# Antibody Fv design against YrbA

Target, the bacterial protein YrbA: MSVPRLEDVRELIERAIPGARVEVEDFAGGGGDHLTARVVSERFAGLSRLEQHRLVYAAVEAELGSGAIHALSIKTAVPGQT

Starting Fv, numbered sequentially along each chain: VH: QVQLQESGPGLVKPSETLSLTCTVSGGSGDGLVLGSGWIRQPPGKGLEWIGSILLSRRTYYNPSLKSRVTISVDTSKNQFSLKMNSMTAADTAVYYCARIVGFYDEDGELTINTSFAYWGQGTLVTVSS VL: QSALTQPPSVSGAPGQRVAISCTGSSANIGVAIYVHWYQQLPRTAPKLLIYGNSNRPSGVPDRFSGSQSGTSASLVITGLQPEDEADYFCQSQVRGPPLRVFGTGTKVTVL

Co-folded model of the target and the binder:
Amino acid sequence: MSVPRLEDVRELIERAIPGARVEVEDFAGGGGDHLTARVVSERFAGLSRLEQHRLVYAAVEAELGSGAIHALSIKTAVPGQT
Amino acid sequence: QVQLQESGPGLVKPSETLSLTCTVSGGSGDGLVLGSGWIRQPPGKGLEWIGSILLSRRTYYNPSLKSRVTISVDTSKNQFSLKMNSMTAADTAVYYCARIVGFYDEDGELTINTSFAYWGQGTLVTVSS
Amino acid sequence: QSALTQPPSVSGAPGQRVAISCTGSSANIGVAIYVHWYQQLPRTAPKLLIYGNSNRPSGVPDRFSGSQSGTSASLVITGLQPEDEADYFCQSQVRGPPLRVFGTGTKVTVL
């Protein structure tokens, strides 16, 4: 099982949440399996933080379950928030 | 408040199939529920992960057990189950069900690192003729 | 044998400090990036004590602390109490295959 590229993870999230702006970073150079995903989308408007995070989690559930991603930190925002 | 309870037979004959059910009650607890799992512990020994089932119903199994294990979920009953074929004396153990939860940090960021946050009481399964 | 090695036992008097190591095997170098710890009191189920190397769930006293460096992790108990007498297990996830691995377990004895 290979470690997914940051680009692949970004694309998974973008595909699951069309129109989202997605940045994926490798946490402290941890070999690509400890990631931070920052996701900005109008789709998050009116959703609780929990609901927003569930949308992002669903996009990468397989990679977390398989161990290709060991840990994921998720940040979400609606466009226009600082 | 989150409670998990295992149920099923305490005695199984060699070569038979073990069937256990875990019933979850008391809400979701802290954090984001990600899935559930089964872990076993032979008497006086350590813990062995059997497998997990995620919210999408994807399943992942310990490779040493994969050929004879099935985990499934019934969301309408808040239950998930374990079936294990071809039991032998080496499978005598306490079987635990557990909940996988992602926790929020101080900054409100969700960190998902697949720990087993809530455990059932365990049920002893003895394999004996 | 588990891929994560712990000392079989450690002991201390009430009020003292004990530390429990959790070391990845040579076959699992690089596997223990996030480590979780579980406390198992006699004849009870394990309880999550530390997650993500160093985080305490609600209700876990701050005398329990965790850390990770390289392929090793450590659980430290300060101000040891009689009720801390238990088995302690580390757990990680092997990089690549979806295998969750528990440590061999450490019995803490309070003298």
């Amino acid at each position: 099982m290979s470690v997914p590229r940051l680009e692949d993870v970004r694309e998974l999230i973008e595909r699951a949440i069309p129109g989202a702006r997605v940045e994926v970073e490798d946490f402290a150079g941890g070999g690509g399996d400890h990631l931070t995903a920052r996701v900005v989308s109008e789709r998050f408007a009116g959703l609780s933080r929990l609901e927003q995070h569930r949308l992002v989690y669903a996009a990468v559930e397989a990679e977390l379950g398989s161990g290709a991603i060991h840990a994921l930190s998720i940040k979400t925002a609606v466009p226009g928030q600082t | 408040q989150v409670q998990l309870q295992e149920s099923g037979p305490g005695l199984v004959k060699p070569s038979e199939t073990l069937s256990l059910t875990c019933t979850v009650s008391g809400g979701s607890g802290d954090g984001l529920v990600l899935g559930s799992g089964w872990i076993r512990q032979p008497p006086g020994k350590g813990l062995e992960w059997i497998g997990s089932i995620l919210l999408s119903r994807r399943t992942y199994y310990n490779p040493s057990l994969k050929s004879r294990v099935t985990i499934s979920v019934d969301t309408s009953k808040n239950q998930f189950s374990l079936k294990m074929n071809s039991m032998t004396a080496a499978d005598t153990a306490v079987y635990y069900c557990a909940r996988i939860v992602g926790f929020y940090d101080e900054d409100g960021e969700l960190t998902i690192n697949t720990s087993f946050a809530y455990w059932g009481q365990g049920t002893l399964v003895t394999v004996s003729s | 044998q588990s891929a994560l090695t712990q000392p079989p036992s450690v002991s201390g008097a009430p009020g003292q400090r004990v530390a429990i190591s959790c070391t990845g095997s040579s076959a699992n170098i690089g596997v223990a990036i996030y480590v979780h710890w579980y406390q198992q009191l006699p004849r009870t189920a394990p309880k999550l004590l530390i997650y993500g190397n160093s985080n305490r769930p609600s209700g876990v006293p701050d005398r329990f602390s965790g850390s990770q460096s390289g392929t090793s992790a450590s659980l430290v108990i300060t101000g040891l109490q009689p009720e801390d007498e238990a088995d302690y297990f580390c757990q990680s996830q092997v990089r690549g295959p979806p295998l969750r691995v528990f440590g061999t377990g450490t019995k803490v004895t309070v003298l």

All structures and binding outcomes here were predicted by computer, not measured.

## The CDR3 loops and their surroundings

With heavy-chain I112V and light-chain V31A in place, predicted binding rose sharply, making this variant the incumbent. Like the isoleucine, valine packed against target Tyr57 and Leu64 and shared a backbone hydrogen bond with Leu72, but it added packing with Leu72 and Ile74. The smaller branched side chain may have seated better in this hydrophobic patch. Light-chain position 31 made no lasting contact either way, though its contribution was not tested separately.

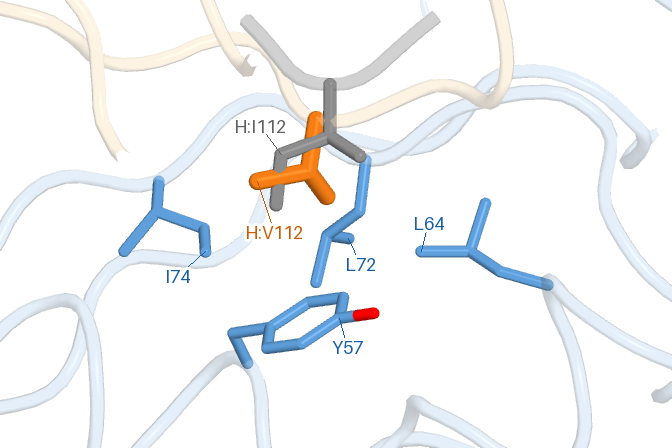
Heavy-chain I112V beside target Tyr57, Leu64, Leu72 and Ile74, with the old side chain gray, the new orange and the target blue. Each close-up shows one of several predicted models, with close polar atoms joined by dashes; a bond that most other predictions lack is treated as absent in the text.

Benchmarked against the incumbent, the variant with heavy-chain T111W and light-chain R95V ranked lower for predicted binding. Threonine had hydrogen-bonded to target Ser73, whereas the bulky tryptophan only grazed that area. Valine, being uncharged, could not keep arginine's salt bridge to target Asp33.

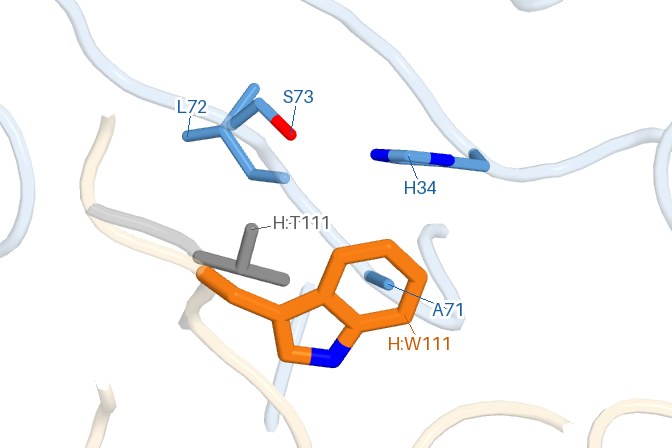
Heavy-chain T111W near target His34, Ala71, Leu72 and Ser73.

When heavy-chain Y104L and V112H were made, predicted binding went down steeply. No reliable bound arrangement emerged, so the new contacts were unknown. Leucine lacked the hydroxyl for tyrosine's hydrogen bond to target His53, and polar histidine plausibly suited valine's hydrophobic site poorly.

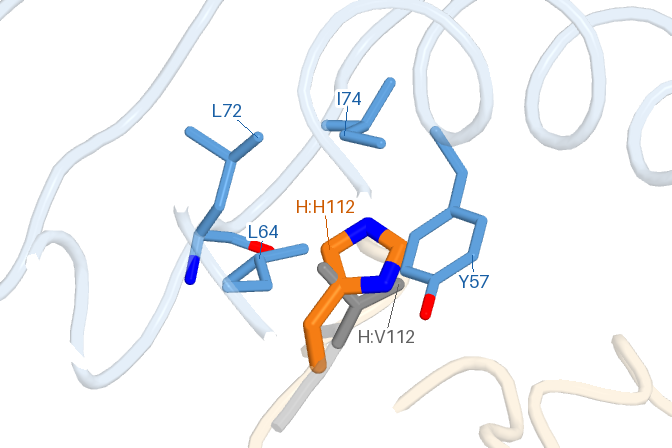
Heavy-chain V112H with target Tyr57, Leu64, Leu72 and Ile74.

There was reason to expect that heavy-chain N113Y with light-chain R95S made binding weaker. Tyrosine packed on target Ala71, which asparagine had only brushed, but serine gave up the salt bridge to target Asp33. Heavy-chain Val112 also lost packing with target Tyr57 and Leu72. Both replacements of light-chain Arg95 thus accompanied a decline, suggesting that its charge mattered.

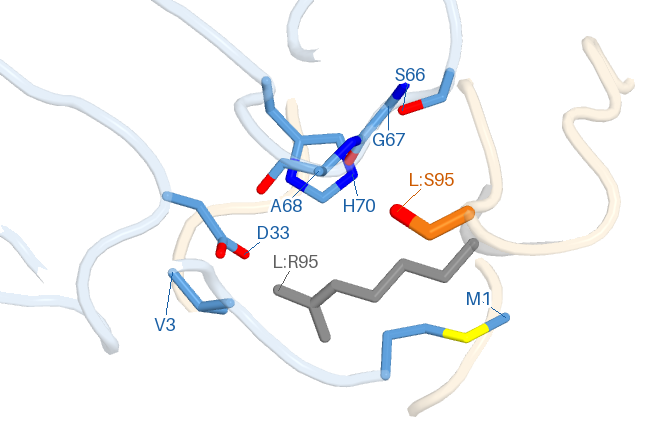
Light-chain R95S among target residues including Asp33, Gly67 and His70.

With heavy-chain Y104N and V112I in place, modelled binding fell sharply. The short asparagine scarcely reached target His53, losing tyrosine's packing and hydrogen bond. Restoring isoleucine kept the backbone bond to target Leu72 but not the packing against it.

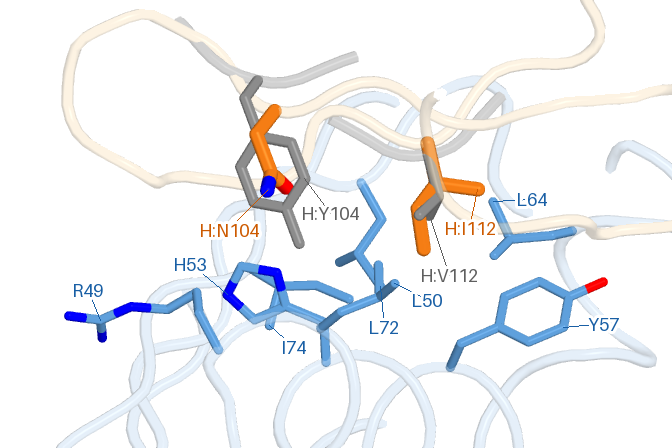
Heavy-chain V112I and Y104N near target His53, Tyr57, Leu64, Leu72 and Ile74.

The variant with heavy-chain E109T and light-chain Y34V ranked about equally with the incumbent for predicted binding and was not kept. Threonine retained glutamate's packing on target Ser73 and added Lys75, which also gained a salt bridge from heavy-chain Asp107. Valine kept tyrosine's contact with target His70 but exchanged His34 and Ala71 for Asp33. Gains and losses may have cancelled.

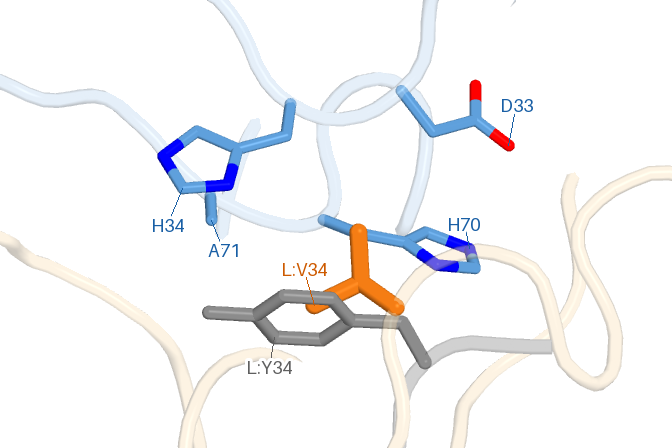
Light-chain Y34V beside target Asp33, His34, His70 and Ala71.

## The target surface from Tyr57 to His70

When heavy-chain Y60Q and light-chain V94T were introduced, computed binding went down greatly. The tyrosine ring had lain against target Gly65 and Ser66, whose small size suits a flat partner; glutamine offered a hydrogen bond to the Gly65 backbone instead. Threonine barely met target His70, where valine had no stable contact. The salt bridge from heavy-chain Arg58 to target Glu61 also vanished, as did other hydrogen bonds, suggesting a wider disturbance.

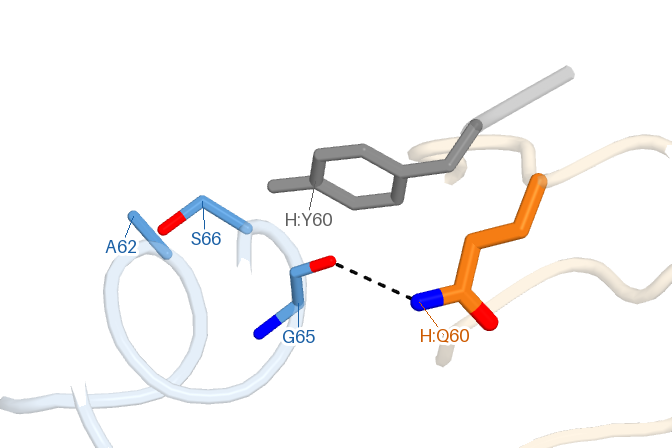
Heavy-chain Y60Q near target Ala62, Gly65 and Ser66.

Light-chain Q93D with L99M was expected to make binding weaker. Glutamine had packed on target Gly67, while the shorter, charged aspartate packed on His70. Methionine lost leucine's faint touch on target Ser66. Reduced coverage of this part of the target was a possible cause.

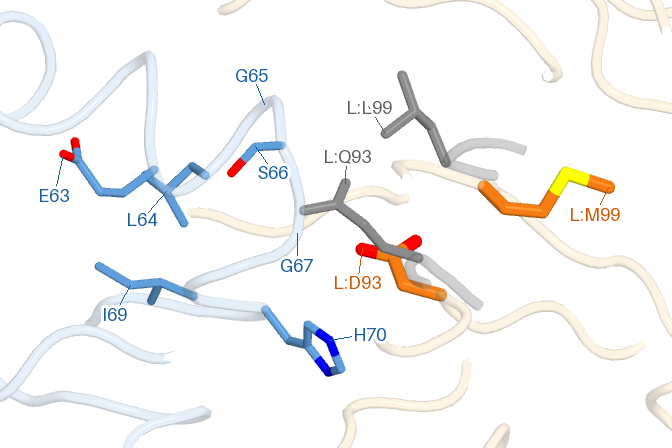
Light-chain Q93D and L99M along target residues including Ser66, Gly67 and His70.

With heavy-chain L54M and light-chain S92R in place, predicted binding fell. Methionine packed on target Glu61 as leucine had, and arginine, like serine, only skimmed target His70. The contacts did not explain the decline.

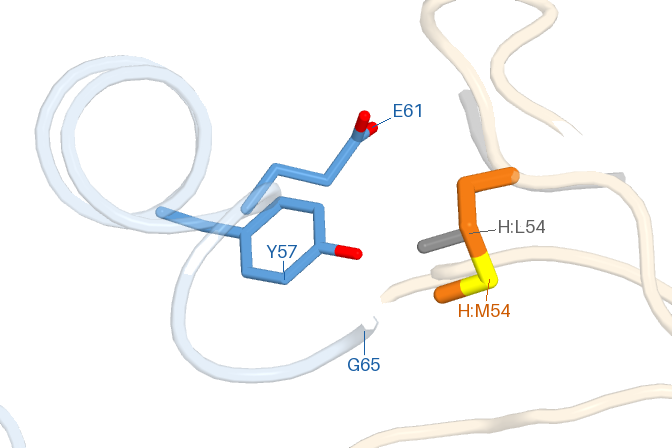
Heavy-chain L54M beside target Tyr57, Glu61 and Gly65.

Set against the incumbent, the variant with heavy-chain L34P and L55P ranked far lower for predicted binding. Both prolines still packed on target Tyr57, and position 34 kept its backbone hydrogen bond there. Position 55, however, lost its backbone bond to target Glu61, consistent with proline having no amide hydrogen to donate. The rigid rings may also have strained the loops.

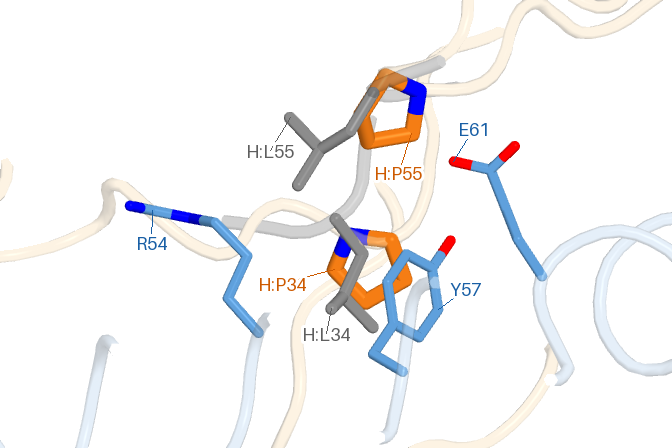
Heavy-chain L55P and L34P near target Arg54, Tyr57 and Glu61.

When heavy-chain V112L and light-chain Q93R were made, modelled binding went down. Leucine preserved valine's contacts except with target Ile74, perhaps because it branches farther from the backbone. Arginine traded glutamine's packing on target Gly67 for hydrogen bonds to the Leu64 and Gly65 backbone, so new polar bonds did not guarantee a better prediction.

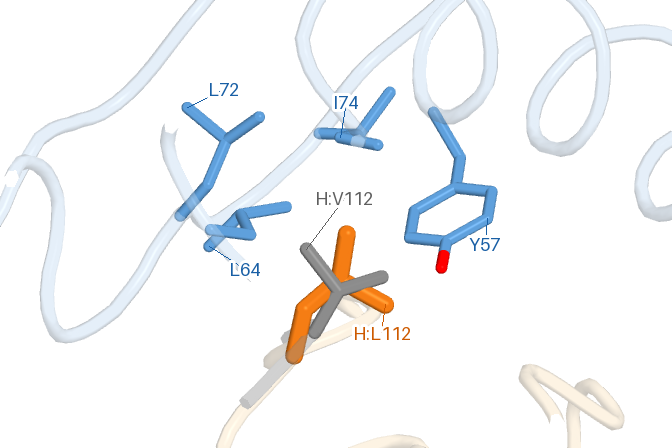
Heavy-chain V112L against target Tyr57, Leu64, Leu72 and Ile74.

## The target helices and neighbouring strands

There was reason to expect that heavy-chain L32F with light-chain P98S made binding stronger, and this variant became the incumbent. Phenylalanine kept leucine's packing on target Leu50 and Arg54 and extended it to His53 and Tyr57, its broad ring spanning successive helical turns. Serine packed on target Ser66, where proline had made no persistent contact. Either mutation could have helped.

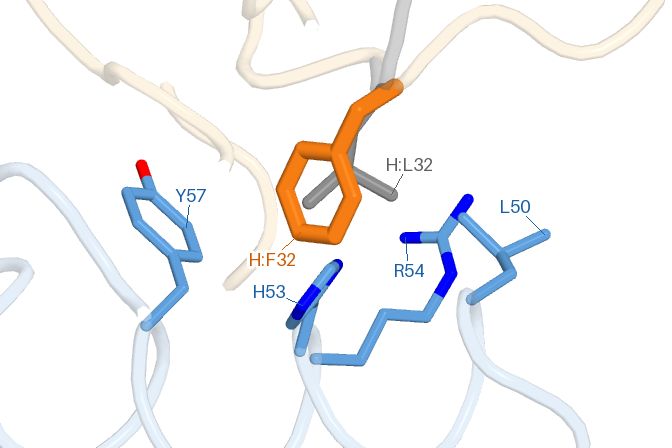
Heavy-chain L32F against target Leu50, His53, Arg54 and Tyr57.

With heavy-chain Y104L and N113T in place, predicted binding fell. Tyrosine had packed on target Arg49 and His53 and hydrogen-bonded to the latter; leucine hardly reached His53. Threonine also loosened the packing that asparagine made on target Ala71 in this incumbent.

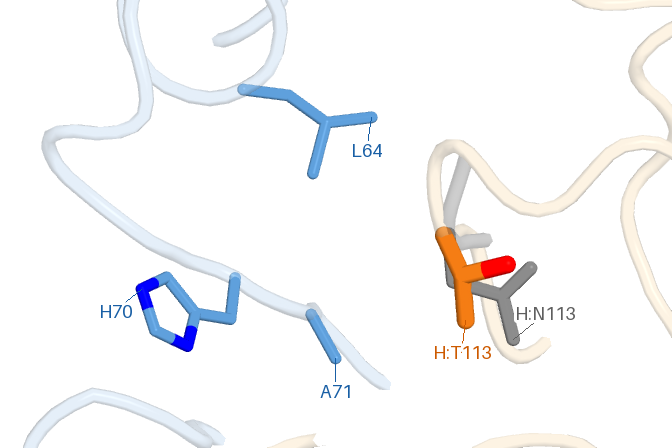
Heavy-chain N113T near target Leu64, His70 and Ala71.

Benchmarked against the incumbent, the variant with heavy-chain L34D and L54D ranked far lower for computed binding. Both aspartates kept the leucines' contacts, with target Tyr57 and Glu61 respectively. Position 54, however, now set a negative charge beside that glutamate. Repulsion and the cost of shielding charges from water were likely penalties.

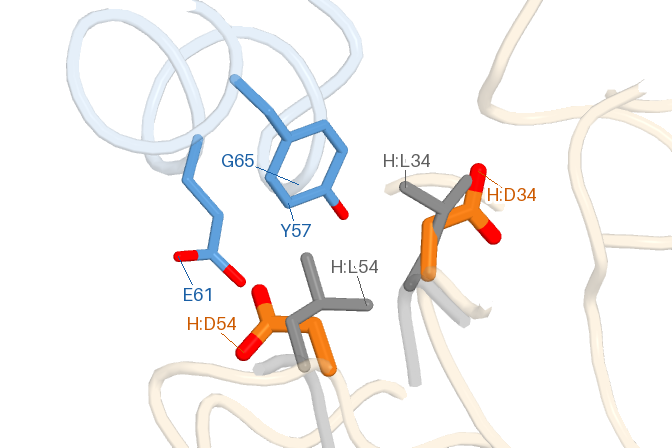
Heavy-chain L54D and L34D near target Tyr57, Glu61 and Gly65.

When heavy-chain L54K and G108D were introduced, predicted binding went down sharply. Lysine packed on target Glu61, as leucine had, without forming a salt bridge, and neighbouring heavy-chain Leu55 lost its hold on target Tyr57 and Glu61. Aspartate packed on target Arg49, which glycine had only grazed, also without a salt bridge. With methionine, aspartate and lysine all in poorer variants, leucine's shape at position 54 seemed more useful than charge.

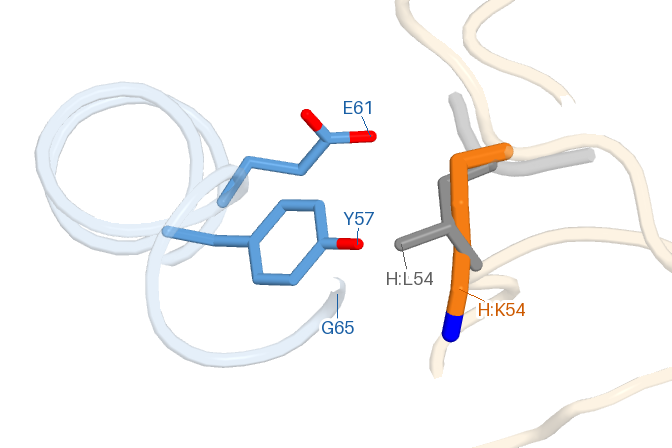
Heavy-chain L54K beside target Tyr57, Glu61 and Gly65.

Heavy-chain I100M with E109T was expected to make binding stronger, and both were carried forward in the new incumbent. Neither residue at position 100 engaged the target steadily, and threonine packed on target Ser73 just as glutamate had. These contacts left the gain unexplained. E109T had earlier appeared in a level variant, but with a different partner and background, so neither mutation could be credited.

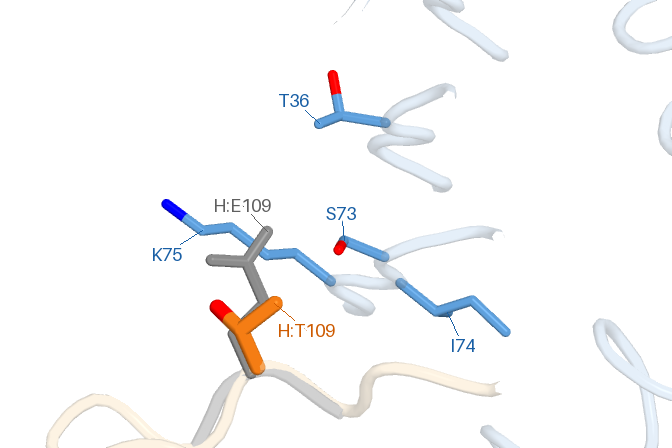
Heavy-chain E109T near target Thr36, Ser73, Ile74 and Lys75.

With heavy-chain F32T and light-chain Y34H in place, modelled binding fell. Threonine kept target Leu50 and hydrogen-bonded to Arg54, but gave up phenylalanine's packing on His53, Arg54 and Tyr57. Histidine retained only target His70 from tyrosine's contacts. Because light-chain valine had also lost target His34 and Ala71 in a level variant, the missing phenylalanine was the likelier cause.

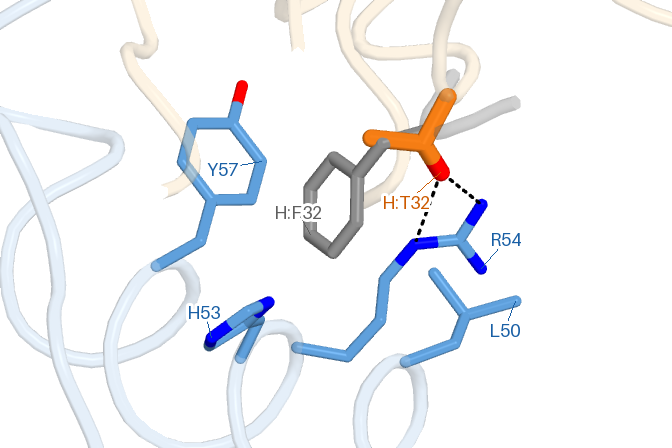
Heavy-chain F32T against target Leu50, His53, Arg54 and Tyr57.

Against the incumbent, the variant with heavy-chain Y104F and L110D ranked far lower for predicted binding. Phenylalanine, lacking the hydroxyl, packed on target Arg49 and Leu50 but lost His53. Aspartate kept leucine's packing on target His53 and its backbone bond with Ile74, yet probably paid for bringing charge into a hydrophobic contact. Heavy-chain Phe32 and Leu55 also lost contact with target Tyr57.

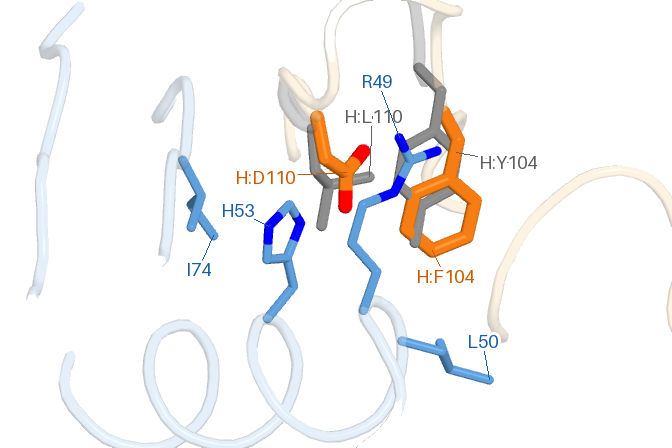
Heavy-chain L110D and Y104F near target Arg49, Leu50, His53 and Ile74.

## The whole interface

The best design carried heavy-chain L32F, I100M, E109T and I112V with light-chain V31A and P98S. It was predicted to bind far better than the start, with a confidently modelled interface.

Final Fv: VH: QVQLQESGPGLVKPSETLSLTCTVSGGSGDGFVLGSGWIRQPPGKGLEWIGSILLSRRTYYNPSLKSRVTISVDTSKNQFSLKMNSMTAADTAVYYCARMVGFYDEDGTLTVNTSFAYWGQGTLVTVSS VL: QSALTQPPSVSGAPGQRVAISCTGSSANIGAAIYVHWYQQLPRTAPKLLIYGNSNRPSGVPDRFSGSQSGTSASLVITGLQPEDEADYFCQSQVRGPSLRVFGTGTKVTVL

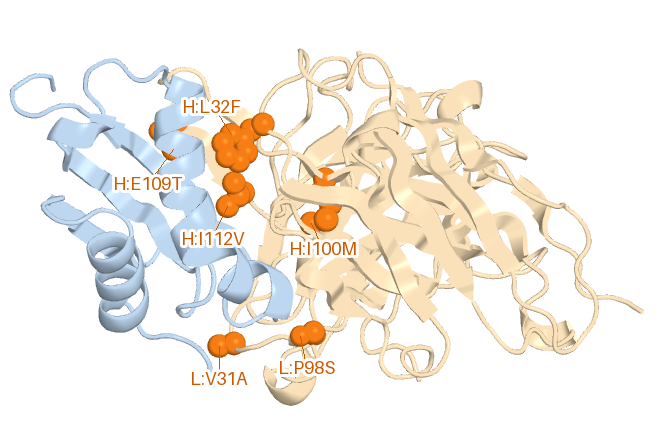
The final complex, with the target pale blue, the binder pale orange and side chains differing from the start as orange spheres.

Mutations came in pairs, so single-position preferences remained inferences. The predictions favored heavy-chain Leu110 and Val112 pairing backbones with target Ile74 and Leu72, with compact valine in the hydrophobic patch by Tyr57 and Leu64. They favored aromatic rings at heavy-chain Phe32 across the target helix, Tyr60 over target Gly65 and Ser66, and Tyr104 hydrogen-bonded to target His53.

Around target Tyr57 and Glu61, they favored leucines at heavy-chain positions 34, 54 and 55, with Ser56 and Arg58 of that chain supplying polar partners for the glutamate. Elsewhere they favored heavy-chain Thr111 bonding to target Ser73, light-chain Gln93 against target Gly67, and light-chain Arg95 pairing with target Asp33.

They disfavored charged replacements for the interface leucines, proline where a backbone hydrogen bond needed a donor, larger residues at heavy-chain positions 111 and 112, and any tested replacement of heavy-chain Tyr104 or light-chain Arg95.